An antibody Fv against an AsnC/Lrp ligand-binding domain

The target is a protein from Nitrososphaerota that contains the ligand-binding domain of the AsnC/Lrp transcription regulators, and the sequence used may cover only that domain. Its site combines an arginine-rich helical stretch with neighbouring strands that expose hydrophobic side chains and threonines.

Target sequence: MENLFSTAFVLIMCKQDSATDVTNQLDDIDTVKEITTVDGPWRMIVKLESSNLDHIRDAIRYKLRRISGIETTLTLVKYMQ

Starting antibody Fv: VH: EVQLVESGAEVKKPGSSVKVSCKASGYTFTFHIMHWVRQAPGQGLEWMGGIVPIVGLAYYAQKFQGRVTITADESTSTAYMELSSLRSEDTAVYYCAREASFYPGLLDVWGQGTTVTVSS VL: QSALTQPASVSGSLGQSVTISCTGTSSDVRDLDDVSWYQQHPGKAPNLMIYEDKRASGVSNRFSGSKSGNTASLTISGLQAEDEADYYCSSLDDYFNVVFGGGTKLTVL

Binder residues carry the prefix H: or L: for the heavy or light chain, while target residues have none. Numbering is sequential along each chain. The structures and binding effects described here, however plausible, are computed predictions and have not been measured.

In the starting model, the heavy chain mainly covers the strands and the loop residue W42, while the light chain faces the helical stretch from L53 to R65. Each mutant is compared with the parent sequence, meaning the best design up to that point.

The first mutant, L:R30G, removes a CDR-L1 arginine that lies against D54 and forms a salt bridge with it. When this mutation enters the binder, predicted affinity holds, and the parent sequence is kept. The glycine only grazes R57, which suggests that the salt bridge contributes little.

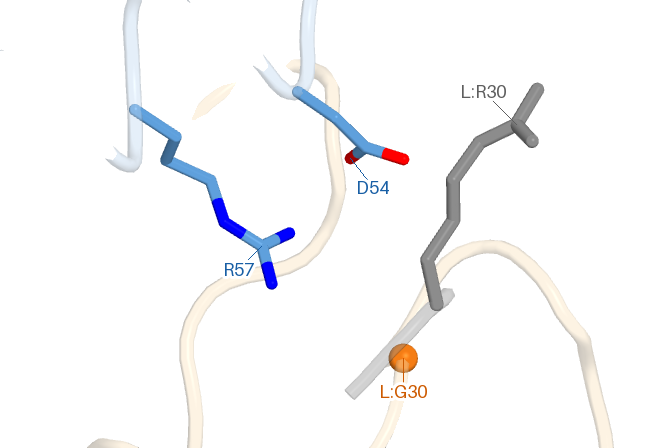
L:R30G near D54 and R57, with the old side chain in gray, the new residue in orange and target residues in blue. Here and below, any dashes link polar atoms that lie close in one sampled model; the description keeps to bonds found in a majority of the models.

L:D28E lengthens a CDR-L1 acid that just brushes R57. Under this mutation, computed affinity stays level, and the aspartate remains. The glutamate finds no lasting partner, and packing is lost between H:Y59 and V77 and between L:D34 and R61, apparently at little cost.

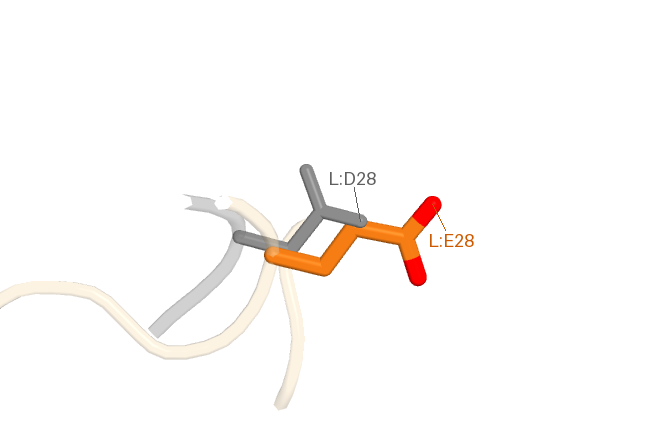
L:D28E, with no target residue close enough to be drawn.

The binder is next changed by H:L57I, at a CDR-H2 leucine with no stable hold on the target. No net effect on binding is predicted, and the mutation is left out. Isoleucine makes no consistent contact either, so its different branching probably has nothing to act on.

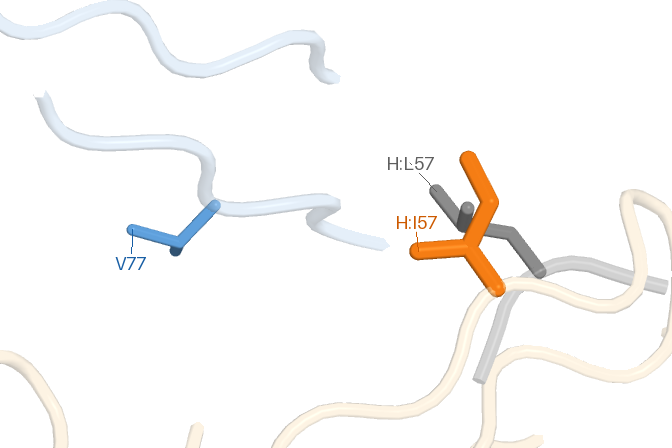
H:L57I, shown with target V77.

One mutant combines L:R30E, L:K54N and L:D94F. L:R30 pairs with D54, L:K54 in CDR-L2 has no regular partner, and L:D94 in CDR-L3 touches L53 and forms a salt bridge with R57 while lying near the like charge of D54. With these mutations in place, expected affinity holds, and none is carried forward. Only the phenylalanine engages the target, resting against L53, D54 and R57. The mutations may each be neutral or may offset one another.

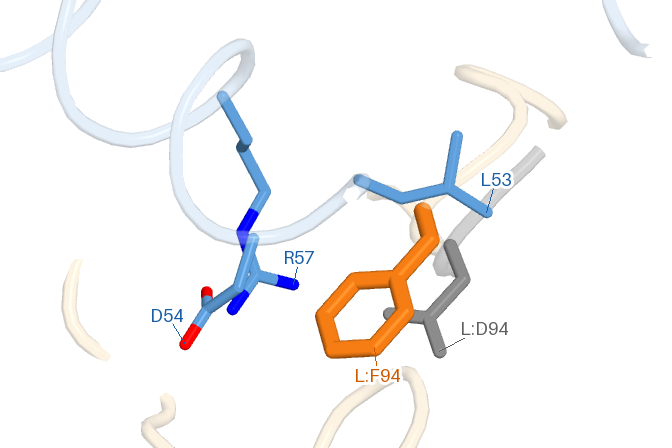
L:D94F beside L53, D54 and R57.

L:D94L replaces that aspartate alone, giving up both its attraction to R57 and its repulsion from D54. Under this mutation, predicted affinity goes up, and the mutant becomes the parent sequence. Leucine lies against L53, D54 and R57, although L:R30 loses its packing with D54 and L:F96 its packing with R57. A nonpolar side chain plausibly suits this patch of mixed charge, where it can cover L53 and the carbon stems of the charged residues without being repelled.

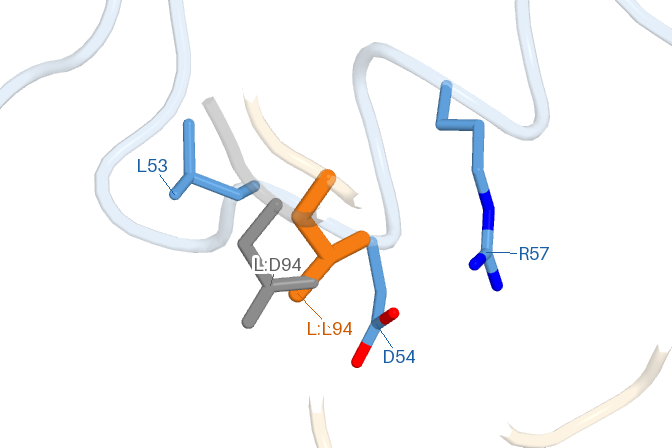
L:D94L beside L53, D54 and R57.

H:F31Y adds a hydroxyl to the CDR-H1 ring that contacts M13, P41 and W42. What follows for modelled binding is no net change, so phenylalanine stays. Tyrosine retains M13 and W42 but not P41, suggesting that the shared ring does the work.

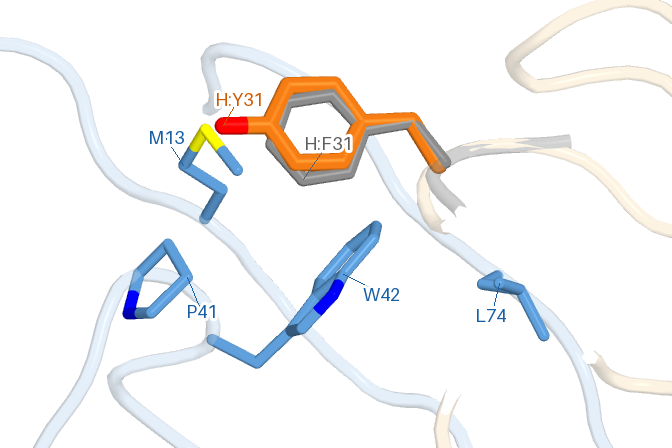
H:F31Y with M13, P41, W42 and L74.

H:F102W enlarges a CDR-H3 ring nestled among R65, I70, E71, T72 and T73. When tryptophan is put here, predicted affinity falls sharply, and the mutation is discarded. The binder can no longer be placed reliably on the target, so its contacts are unknown, but the indole may be too large for the space.

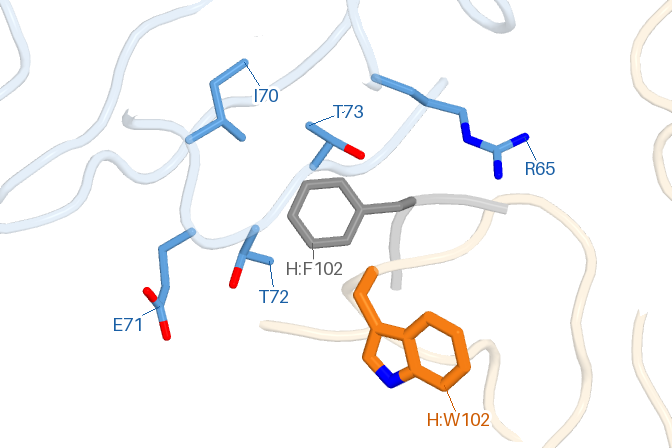
H:F102W with R65 and the segment from I70 to T73.

H:F102Y adds only a hydroxyl to the same ring, between R65 and residues I70 to T73. Under this mutation, computed affinity goes down steeply, and phenylalanine is retained. Again no dependable arrangement of the complex emerges. A snug site, lacking room or a hydrogen-bond partner for the hydroxyl, would account for the results with both larger rings.

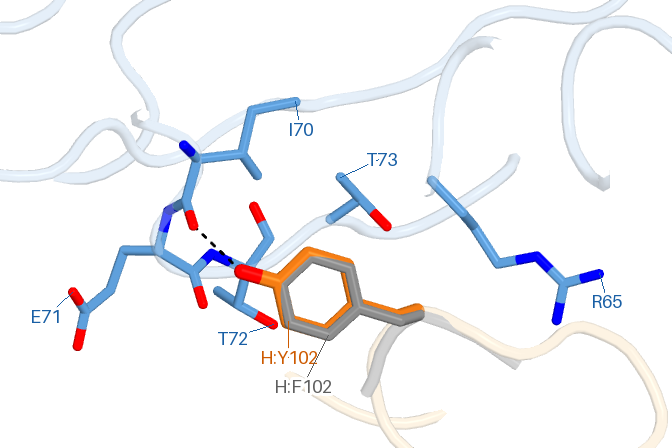
H:F102Y with R65 and the segment from I70 to T73.

H:Y103D puts an acid in place of the adjacent tyrosine, which leans on R65. The predicted consequence is impaired binding, and the parent sequence stands. Aspartate forms a salt bridge with R65, but H:I54 leaves W42 and L:D31 loses its salt bridge with R61. The new ion pair seems not to repay the loss of the ring and these more distant contacts.

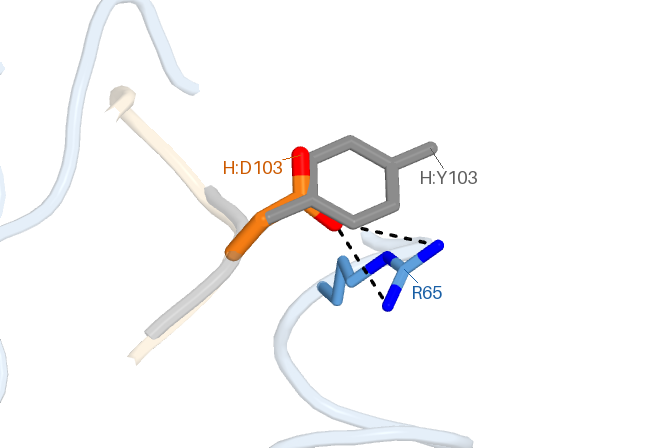
H:Y103D beside R65.

H:Y59F, L:D34W and L:F96N are made together. In the parent sequence, H:Y59 of CDR-H2 touches V77, L:D34 of CDR-L1 packs and pairs with R61, and L:F96 of CDR-L3 contacts I60 and T75. When all are introduced, expected affinity drops greatly, and none is kept. The modelled complex is too uncertain to show new contacts. Losing a salt bridge and a hydrophobic ring while adding bulk could be responsible, but no single mutation can be blamed.

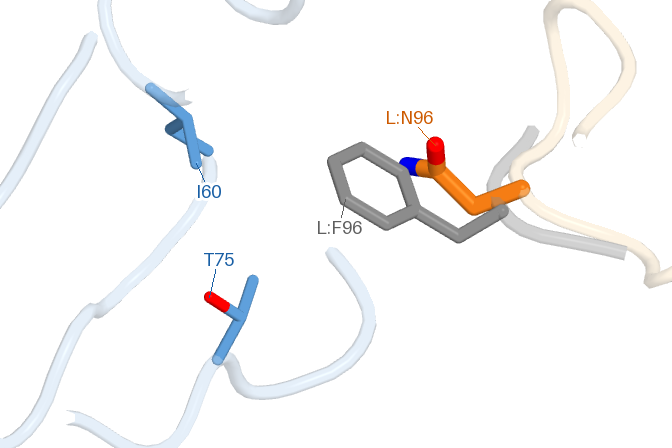
L:F96N with I60 and T75, the mutant being laid onto the pose of the parent sequence.

L:L94F puts a ring where leucine meets L53, D54 and R57. Under this mutation, predicted affinity goes down, so leucine stays. Phenylalanine touches only D54. Elsewhere, H:Y59 shifts from V77 to Y79, L:F96 regains R57, and the salt bridge between L:D31 and R61 breaks. The rigid ring appears to fit less well than leucine, in keeping with the lack of gain in the earlier mutant carrying L:F94.

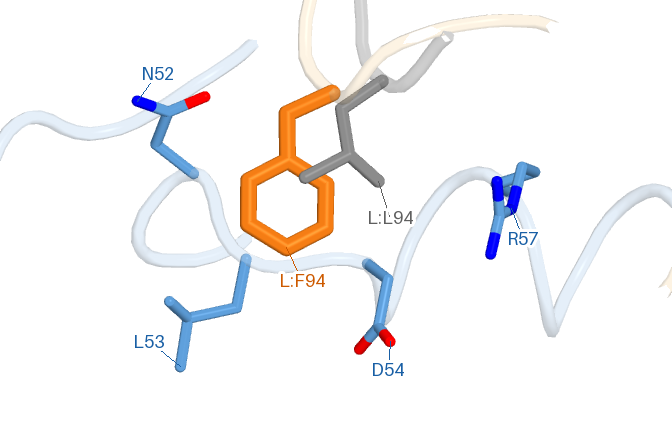
L:L94F with N52, L53, D54 and R57.

The binder is then changed by H:F31P, H:Y59R and H:F102N, replacing the rings that meet, respectively, the M13, P41 and W42 patch, V77, and the site formed by R65 and I70 to T73. Weaker binding is predicted, and the set is dropped. Proline touches T72, arginine has no settled contact, and asparagine hydrogen-bonds to T73 and the backbone of R65. These bonds apparently cannot make up for the aromatic packing, although the individual effects are not separable.

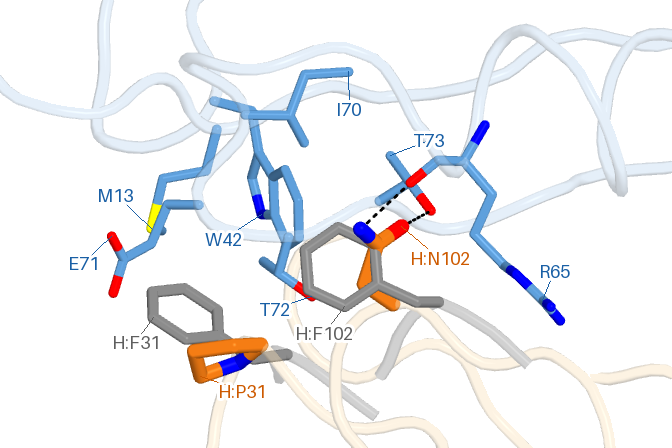
H:F102N and H:F31P with M13, W42, R65 and residues I70 to T73.

L:D31M removes a CDR-L1 acid that forms salt bridges with R57 and R61 while sitting near the acidic D58. When methionine takes its place, modelled affinity falls, and aspartate is kept. Methionine does not engage the target, and L:L94 loses R57 as L:F96 gains it. Attraction to the arginines probably outweighs repulsion from D58, and here no packing by the new side chain replaces it.

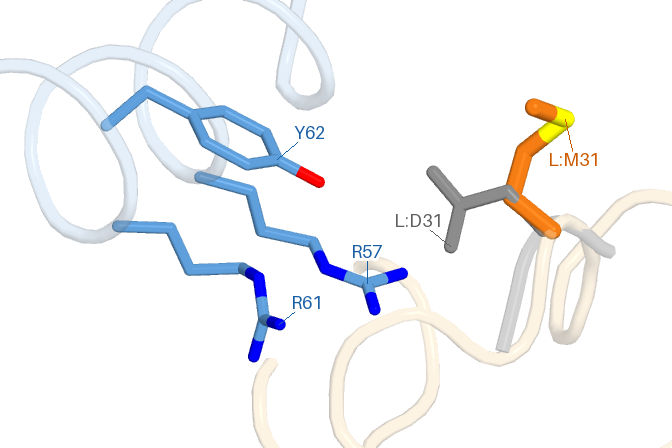
L:D31M with R57, R61 and Y62.

Another mutant joins H:I54L, H:P104L and L:Y95K. H:I54 in CDR-H2 rests on W42, H:P104 in CDR-H3 scarcely reaches I60 and T75, and L:Y95 in CDR-L3 contacts L53. Under these mutations, predicted affinity goes up, and all pass into the parent sequence. H:L54 spans W42 and L74, H:L104 sits against I60 and T75, and L:K95 has no persistent contact. In addition, H:V55 meets L76, H:Y59 hydrogen-bonds to the V77 backbone and L:F96 reaches R57, while H:F31 loses P41, H:I33 loses L74 and L:L94 loses R57. Fuller hydrophobic coverage of the strands is a plausible cause, but the credit belongs to the set.

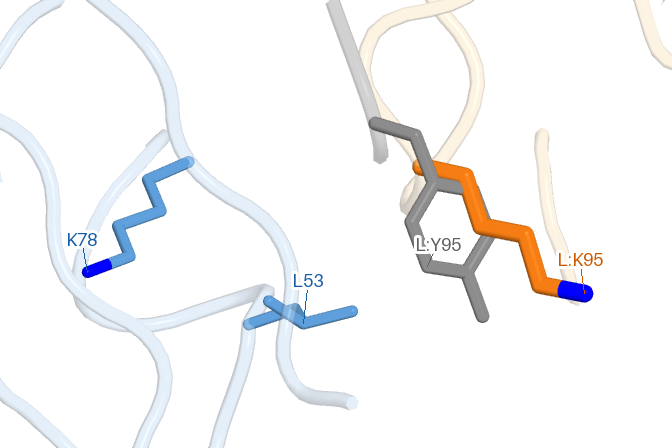
L:Y95K with L53 and K78.

H:L54R places a charge where the new leucine contacts W42 and L74. What follows for computed binding is severe impairment, and leucine is retained. Arginine only skims L11, W42 and L74. H:I33 recovers L74, but H:Y59 loses both its packing and its hydrogen bond with V77. This nonpolar patch probably offers nothing to compensate a charged group for shedding water.

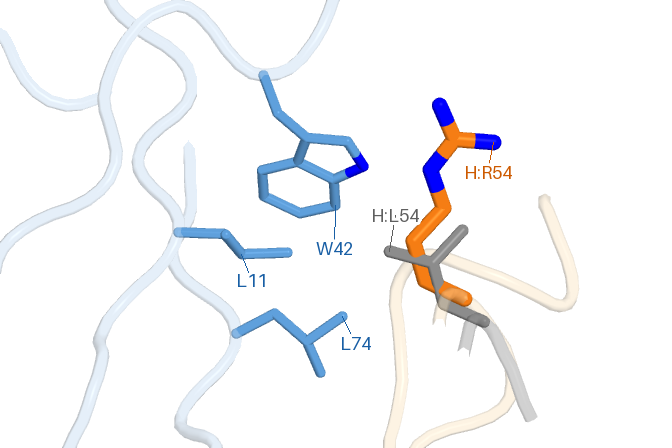
H:L54R with L11, W42 and L74.

H:V52A shortens a CDR-H2 valine that bears on L74 and L76. When alanine is introduced, predicted affinity rises, and the mutant becomes the parent sequence. Alanine makes only glancing contact with L76, while H:I33 returns to L74. The smaller residue may let its neighbours settle onto the strand, but the contacts alone do not explain the gain.

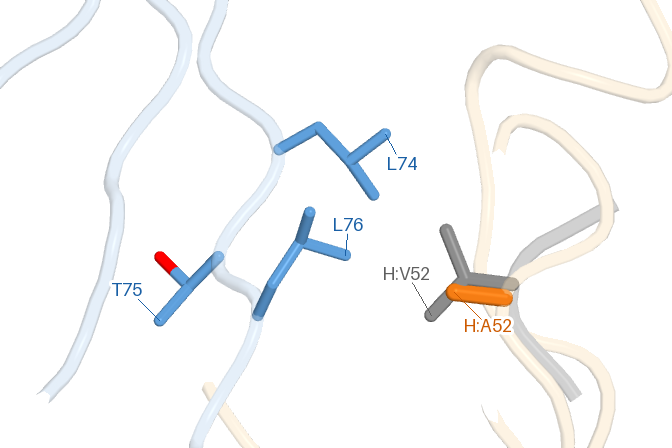
H:V52A with L74, T75 and L76.

The best design overall therefore carries L:D94L, H:I54L, H:P104L, L:Y95K and H:V52A. It is predicted to bind far better than the starting Fv, with moderate confidence in the modelled interface.

Final design: VH: EVQLVESGAEVKKPGSSVKVSCKASGYTFTFHIMHWVRQAPGQGLEWMGGIAPLVGLAYYAQKFQGRVTITADESTSTAYMELSSLRSEDTAVYYCAREASFYLGLLDVWGQGTTVTVSS VL: QSALTQPASVSGSLGQSVTISCTGTSSDVRDLDDVSWYQQHPGKAPNLMIYEDKRASGVSNRFSGSKSGNTASLTISGLQAEDEADYYCSSLDLKFNVVFGGGTKLTVL

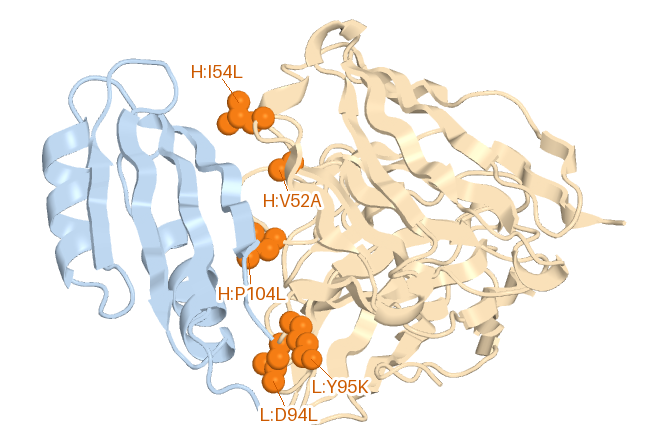
The whole final complex, with the target in pale blue, the binder in pale orange and the side chains that differ from the start as orange spheres.

Against this target, the predictions favor closely fitted hydrophobic side chains over the strands and adjoining loops. Phenylalanine is preferred at H:102, between R65 and residues I70 to T73, whereas either phenylalanine or tyrosine serves at H:31 against M13 and W42. H:I33 and H:L54 cover L74, H:V55 covers L76, H:Y59 holds V77, and H:L104 reaches I60 and T75, although the leucines at H:54 and H:104 are supported as part of a set. At H:52, alanine is favored over valine.

Along the helical stretch, the predictions favor acids facing the arginines, mixed with nonpolar packing. In the final model, L:D34 pairs with R61, L:E52 pairs with R65 and L:D33 hydrogen-bonds to Y62, while H:Y103 lies on R65 and L:F96 on L53, R57 and V77. Aspartate at L:31 and leucine at L:94 are preferred in direct comparisons, though neither shows a steady contact in that model. The changes to avoid are a larger ring at H:102, arginine at H:54, removal of the acid at L:31, and the exchange of well-packed aromatic rings for small polar side chains, even where these gain a salt bridge or hydrogen bond.